# A minibinder against a DjlA N-terminal domain protein

The starting design was a 77-residue minibinder with three helices. Its first two helices laid several aromatic side chains along the target's N-terminal helix, while the following loop and the start of the third helix reached a second, more polar patch. The target was a co-chaperone DjlA N-terminal domain-containing protein from Gammaproteobacteria.

Target sequence: MNIIAVFQGKAASLLAESEQSASEKLIELATFFYKIDNRVALAEQKYMDELLQTIEWKSTVSVESFQRNCIGKINSVLDGSDEEASAYLSQLMQELSELGAAEKAKTLAKEISDADGEIADDEVRYLDLIKSFK

Starting binder: QGPSIDDFEDEFEEYLLEHPDEVDFDEFRRFFLDLIREAEERGNHRAVRIFQRLFKKFLRIRRRALRRKRKKRKAAQ

This is the structural model for those sequences.
């Protein structure tokens, strides 16, 4: 019956869910770049390992299962126009920014950009969109 | 625990309207300011906006409750 303690618990849960949501969106962002370039498996592992060290994953759904659940949406975006892909990434960055994770997303984009491997011209444009997000 | 932000806001407002004298104003003021500060430190702009909105509702509900209490005291004199 302590009402402040009740609302403290609810606020803590809400903030924890916001952190999990941000972690999910960071994984979604990384998965987008993995799907564009299927040939960068070693580089993908490096930036995924670094991302996983910076997040706390608290869902009962594994990261791998979450990634698989994102693949349908990401394939649909990649089959569309550049404008659709840019709008998708801009929306994802807006959501990440509202959750306090825009700097983590920019760091991820830098790590993908610095990864050893061939980066396609459209990947460079998308990575620059993320790195320049305000 | 209800994870929805809308549920949190609705439960809080309903409780304050029904139990205006059960909440220490200074204690709840510190509670809200600490929540807003924590959300700002996390960079969680959505949580900041929501907690600020709830704080304004709390102040409004508290003033309404004080007016009712003064009215009852005058009627009892």
């Amino acid at each position: 019956m302590n009402i402040i303690a009740v609302f403290q618990g609810k606020a803590a849960s809400l903030l924890a869910e916001s952190e999990q949501s941000a972690s999910e969106k960071l994984i979604e962002l990384a998965t987008f770049f993995y799907k564009i370039d299927n040939r960068v498996a070693l580089a993908e592992q490096k930036y995924m390992d670094e991302l996983l060290q910076t997040i706390e994953w608290k869902s009962t759904v594994s990261v791998e299962s979450f990634q698989r659940n994102c693949i349908g949406k990401i394939n649909s975006v990649l089959d569309g126009s550049d404008e659709e892909a840019s709008a998708y990434l801009s929306q994802l960055m807006q959501e990440l920014s509202e959750l306090g994770a825009a700097e983590k997303a920019k760091t991820l984009a830098k790590e993908i950009s610095d990864a050893d491997g061939e980066i396609a011209d459209d990947e460079v444009r998308y990575l620059d969109l993320i790195k320049s997000f305000k | 625990q209800g994870p929805s932000i809308d549920d949190f806001e609705d439960e809080f407002e309903e409780y304050l309207l029904e139990h205006p004298d059960e909440v220490d104003f200074d204690e709840f003021r510190r509670f809200f300011l600490d929540l807003i500060r924590e959300a700002e430190e996390r960079g969680n702009h959505r949580a900041v906006r929501i907690f600020q909105r709830l704080f304004k509702k709390f102040l409004r509900i508290r003033r309404r409750a004080l007016r009712r209490k003064r009215k009852k005291r005058k009627a009892a004199q």

All structures and changes in binding were computed, not measured. Each variant was compared with the reference, the best design up to that point.

## His45→Arg

Replacing binder His45, at the start of helix 3, with arginine was predicted to be helpful. Histidine had rested against target Glu98 and shared a backbone hydrogen bond with it. Arginine kept both contacts, adding a salt bridge to Glu98 and a hydrogen bond to target Ser97. Its reach and positive charge probably suited this acidic spot, and the edit was carried forward.

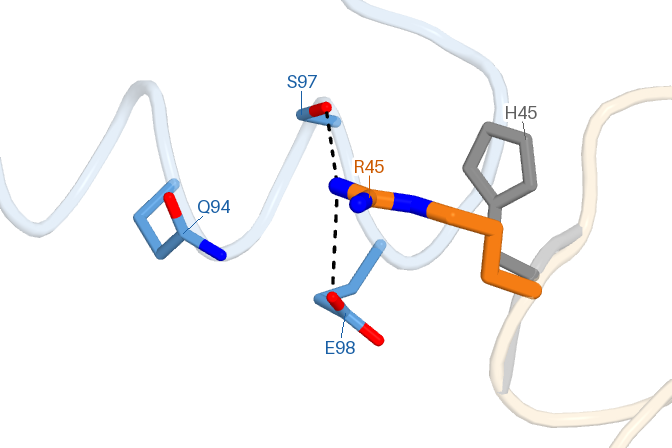
His45→Arg beside target Gln94, Ser97 and Glu98, with the old side chain gray, the new one orange and target residues blue. In every panel, a dashed line is a polar contact in that particular model; the description keeps to bonds found in a majority of the models.

## Arg46→Tyr and Arg49→Tyr

Two tyrosines in helix 3 were predicted to be harmful. Binder position 46 lost its backbone hydrogen bond to target Glu98 and only grazed the surface, while position 49 lost its salt bridge to the same glutamate. Either loss could have mattered, and both arginines stayed.

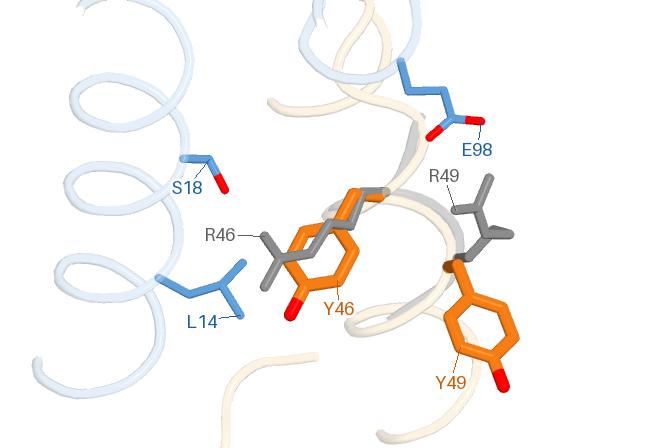
Arg46→Tyr and Arg49→Tyr with target Leu14, Ser18 and Glu98.

## Asn44→Ile

In the loop before helix 3, Asn44→Ile was predicted to be harmless. Isoleucine still touched target Leu99 and exchanged a hydrogen bond to target Ser18 for packing. Contacts elsewhere came and went, perhaps balancing out, and the reference stood.

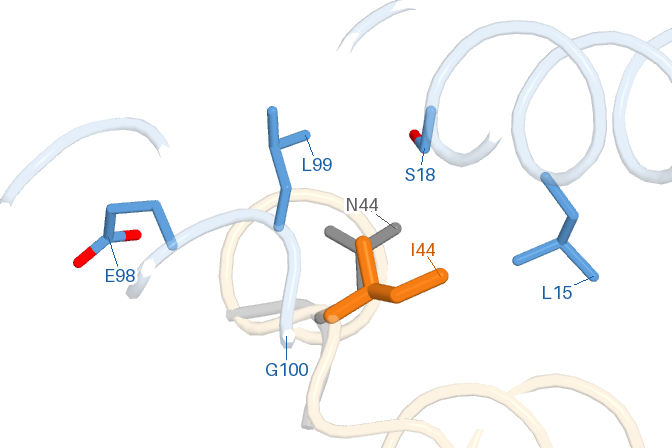
Asn44→Ile among target Leu15, Ser18, Glu98, Leu99 and Gly100.

## Phe31→Val

The prediction for Phe31→Val, in helix 2, was strongly helpful. Both side chains lay against target Phe7 and Gln8, so the contacts did not explain the gain. Possibly the ring was too bulky for the helices to settle comfortably together. This variant became the reference.

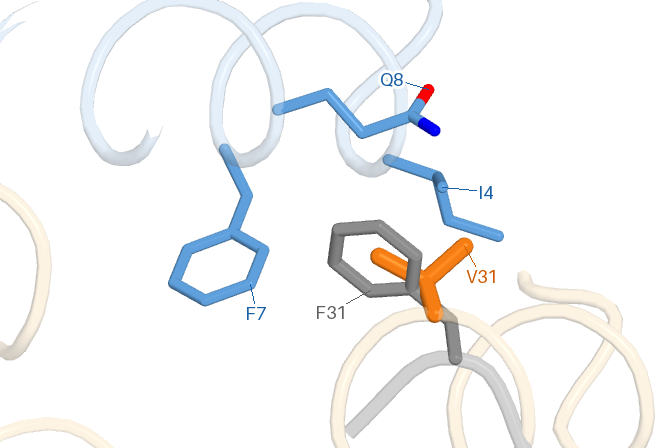
Phe31→Val opposite target Ile4, Phe7 and Gln8.

## Ala47→Trp

Tryptophan in place of Ala47, in binder helix 3, was predicted to be very harmful. Alanine had scarcely reached target Leu14 and Leu15; tryptophan pressed on both and hydrogen-bonded to target Ser18. However, binder Arg42 lost its salt bridge to target Glu19, and binder Gly43 its backbone bond to target Gly100. The large ring may have forced the binder to shift, and it was not kept.

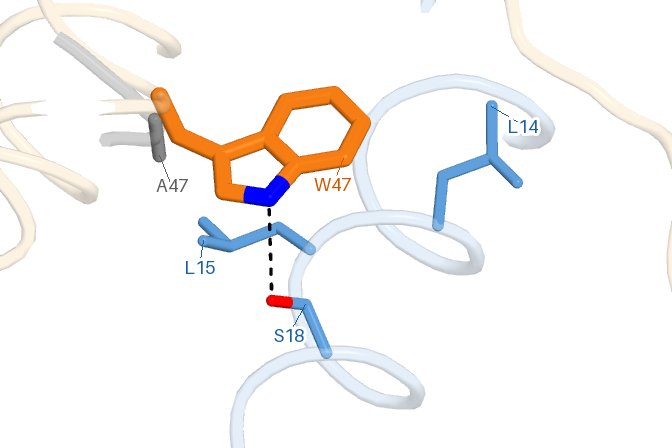
Ala47→Trp near target Leu14, Leu15 and Ser18, with the old binder laid onto the new pose.

## Asn44→Val

Back in the loop, Asn44→Val made little predicted difference. Valine remained against target Leu99 but could not make the side-chain hydrogen bond to target Ser18, and binder Arg46 lost its backbone bond to target Glu98. As with isoleucine, those bonds seemed dispensable. Asparagine stayed.

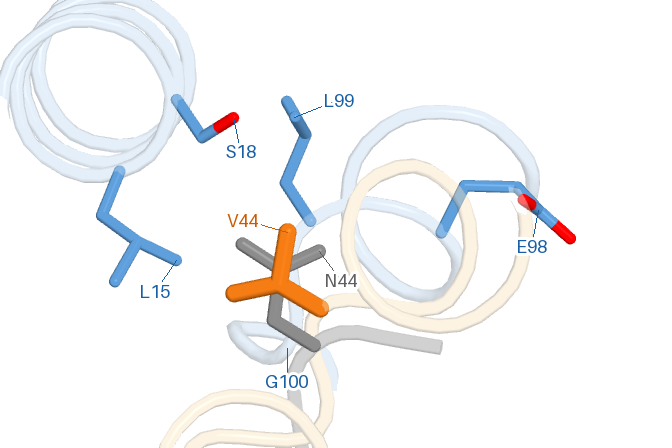
Asn44→Val with target Leu15, Ser18, Glu98, Leu99 and Gly100.

## Val31→Thr

Threonine at binder position 31 was predicted to be harmless, though no improvement. Similar to valine in shape, it kept the contacts with target Phe7 and Gln8 and also met Ile4. Small size therefore appeared to matter more here than strict hydrophobicity. The reference retained valine.

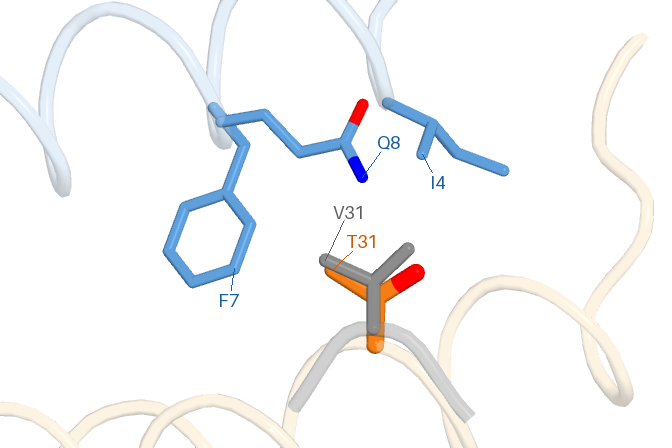
Val31→Thr beside target Ile4, Phe7 and Gln8.

## Ile5→Val

Shortening Ile5 to valine, in the binder's opening loop, came out as harmful in the prediction. Isoleucine had covered target Phe7, Lys10, Ala11 and Leu14, whereas valine held no lasting contact. New contacts from binder Glu11 and Phe12 apparently failed to compensate, and the edit was dropped.

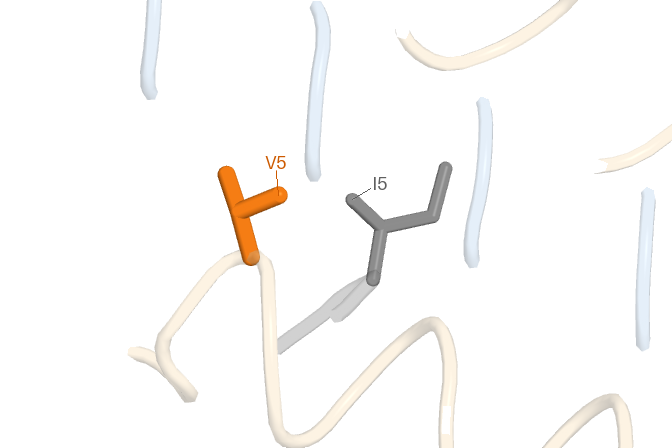
Ile5→Val, with the old binder laid onto the new pose and no target residue near enough to draw.

## Arg45→Tyr

At the start of helix 3, Arg45→Tyr was predicted to be harmful. The backbone bond to target Glu98 survived, but the salt bridge and packing there disappeared, as did the hydrogen bond to target Ser97. A neutral ring seemed a poor substitute for a flexible, charged chain, so arginine remained.

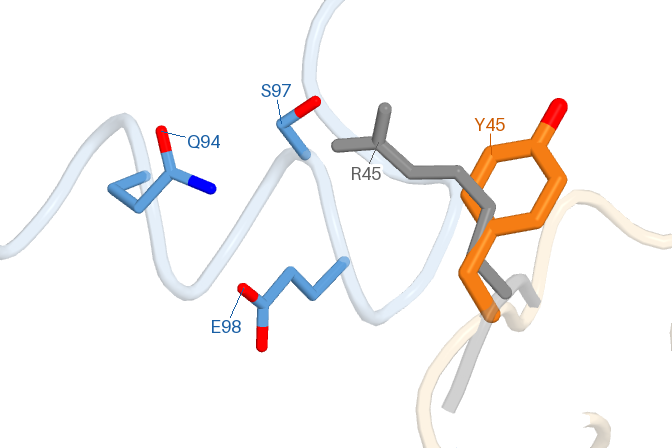
Arg45→Tyr facing target Gln94, Ser97 and Glu98.

## Asp24→Trp

A harmful effect was predicted for Asp24→Trp, in the loop between the first two binder helices. Aspartate had only brushed target Ile4, and tryptophan only brushed Ile3. These contacts offered no clear explanation, and the variant was set aside.

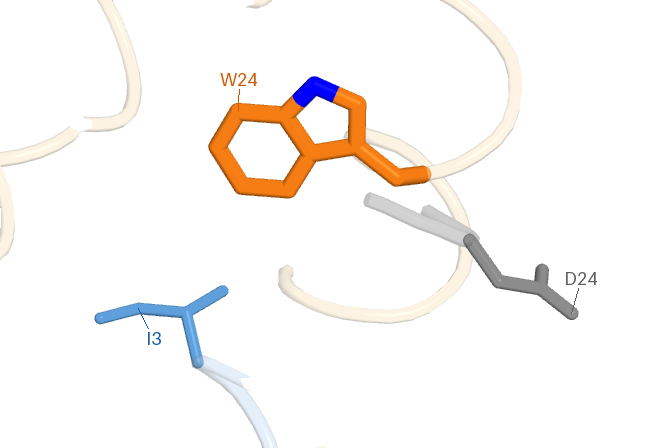
Asp24→Trp near target Ile3.

## Arg42→Gln

Arg42→Gln, at the end of helix 2, was predicted to be neutral. Arginine had leaned on target Leu15 and paired with target Glu19, while glutamine made only glancing contacts. Salt bridges can contribute little when water competes for the charges, which may have applied here. The reference was unchanged.

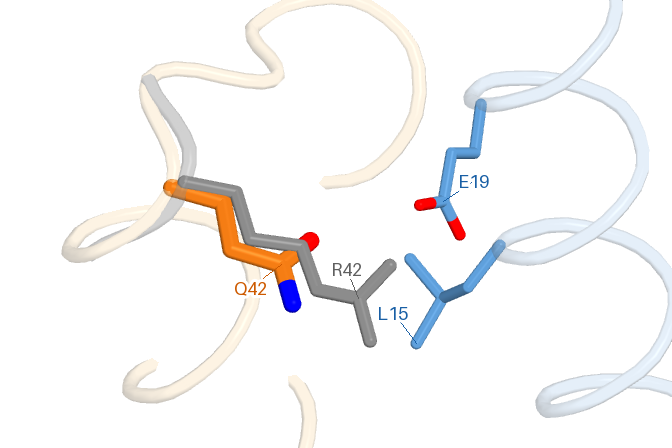
Arg42→Gln alongside target Leu15 and Glu19.

## Phe8→Trp

Enlarging Phe8 to tryptophan in binder helix 1 was predicted to be helpful. Both rings touched target Ile3, Val6, Phe7 and Lys10, but the broader indole may have covered that largely nonpolar surface more fully. Binder Val31 also gained contact with target Ile4. The edit joined the reference.

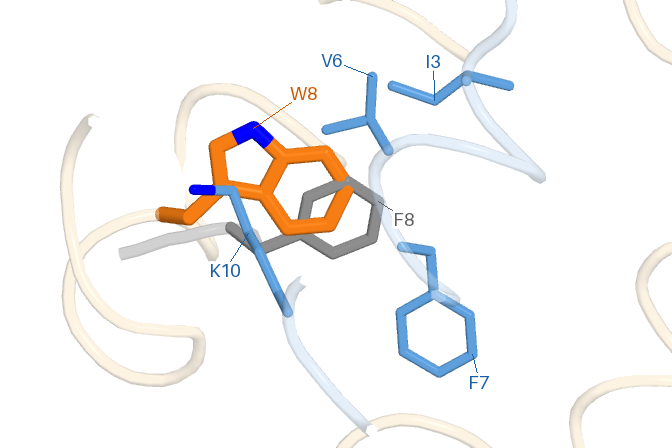
Phe8→Trp against target Ile3, Val6, Phe7 and Lys10.

## Phe51→Met

In helix 3, Phe51→Met was predicted to be severely harmful. Phenylalanine had spanned target Ala11, Leu14 and Leu15; methionine reached only Ala11. Binder Tyr15 and Val23 also lost packing at the target's N-terminus. A broad, rigid ring probably supported this interface better than a flexible chain, and phenylalanine was retained.

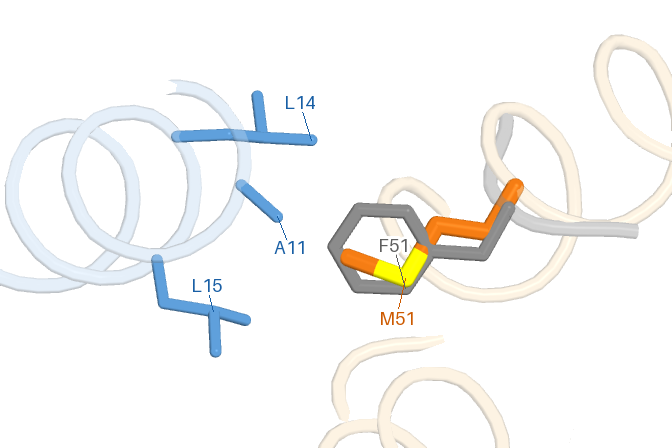
Phe51→Met with target Ala11, Leu14 and Leu15.

## Glu27→Asn and Arg45→Asn

Together, these edits in helices 2 and 3 were predicted to be harmful. Binder position 27 still touched target Ile4, but Asn45 preserved only the backbone bond to target Glu98. The resemblance to Arg45→Tyr suggested position 45 as the cause, although this pair could not isolate it. Neither edit was kept.

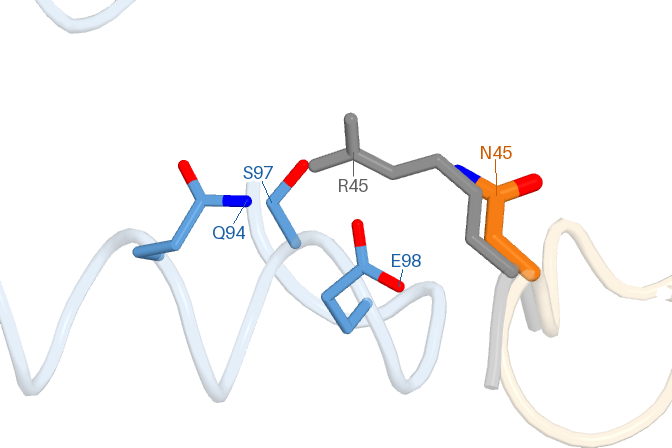
Arg45→Asn beside target Gln94, Ser97 and Glu98.

## Pro3→Trp and Phe28→Val

Combining Pro3→Trp in the opening loop with Phe28→Val in helix 2 was predicted to be very harmful. Binder position 3 traded a backbone hydrogen bond to target Lys10 for packing on target Glu17. Position 28 kept target Ile4 but lost Ile3 and Phe7, and neighbouring packing thinned too. A displaced loop, a gap in the hydrophobic face, or both could have been responsible. The reference stood.

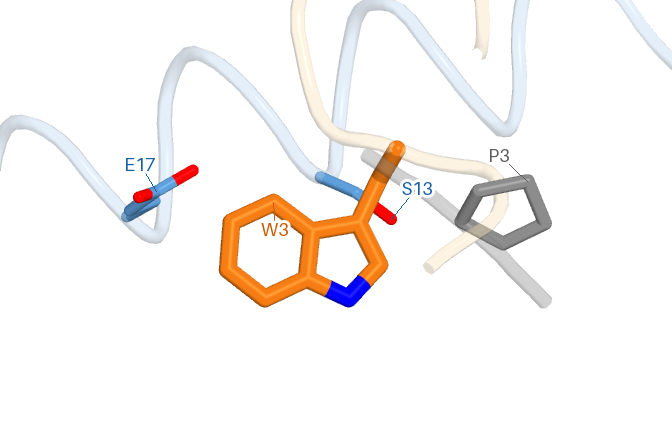
Pro3→Trp near target Ser13 and Glu17, with the old binder laid onto the new pose.

## Phe12→Leu and Leu35→Phe

Phe12→Leu in helix 1, paired with Leu35→Phe in helix 2, was predicted to be helpful. Binder Phe12 had no stable target contact in the reference, whereas leucine met target Ile3. Phenylalanine at position 35 kept target Phe7 and Ala11 and extended to Gln8, Ala12 and Leu15. Wider nonpolar coverage plausibly explained the gain, though neither edit could be credited alone. Both were carried forward.

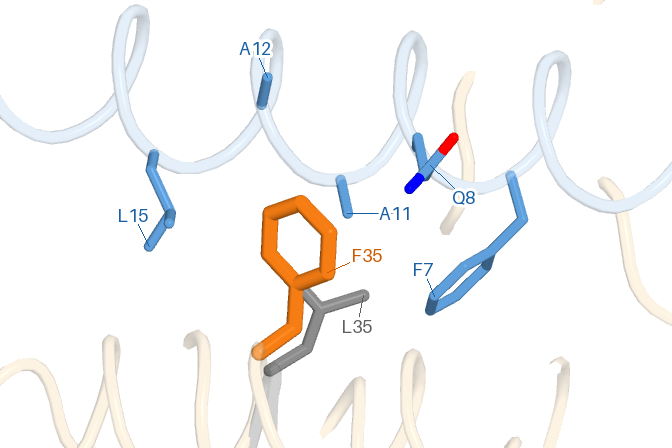
Leu35→Phe against target Phe7, Gln8, Ala11, Ala12 and Leu15.

## The combined edits and the target's preferences

The best design carried Phe8→Trp, Phe12→Leu, Phe31→Val, Leu35→Phe and His45→Arg. It was predicted to bind far better than the start, with a confidently modelled interface.

Final binder: QGPSIDDWEDELEEYLLEHPDEVDFDEFRRVFLDFIREAEERGNRRAVRIFQRLFKKFLRIRRRALRRKRKKRKAAQ

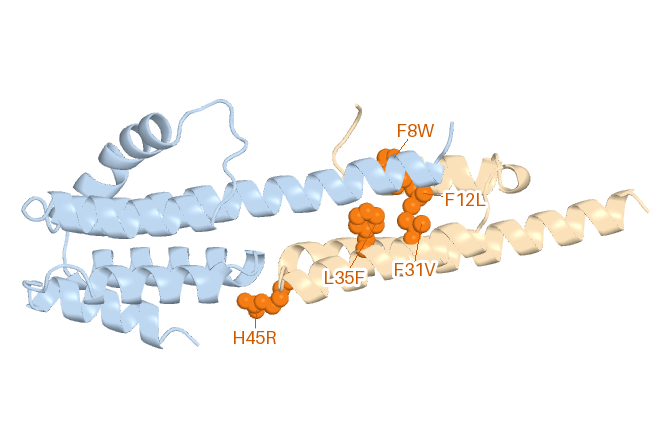
The final complex, with the target pale blue, the binder pale orange and side chains differing from the start as orange spheres.

Along the target's N-terminal helix, from Ile3 to Leu15, the predictions favored a closely fitted hydrophobic face. On the binder, that meant isoleucine at 5, tryptophan at 8, phenylalanine at 51, and a small branched residue such as valine or threonine at 31. Leucine at 12 and phenylalanines at 28 and 35 fitted this picture, with support only from paired edits.

At target Ser97 and Glu98, the predictions favored arginine at binder position 45, and keeping Arg46 and Arg49 over a pair of tyrosines. Binder positions 42 and 44 tolerated the replacements tried. The predictions argued against tryptophan at 24 or 47, phenylalanine at 31, trimming the side chains at 5 or 51, and removing the positive charge at 45.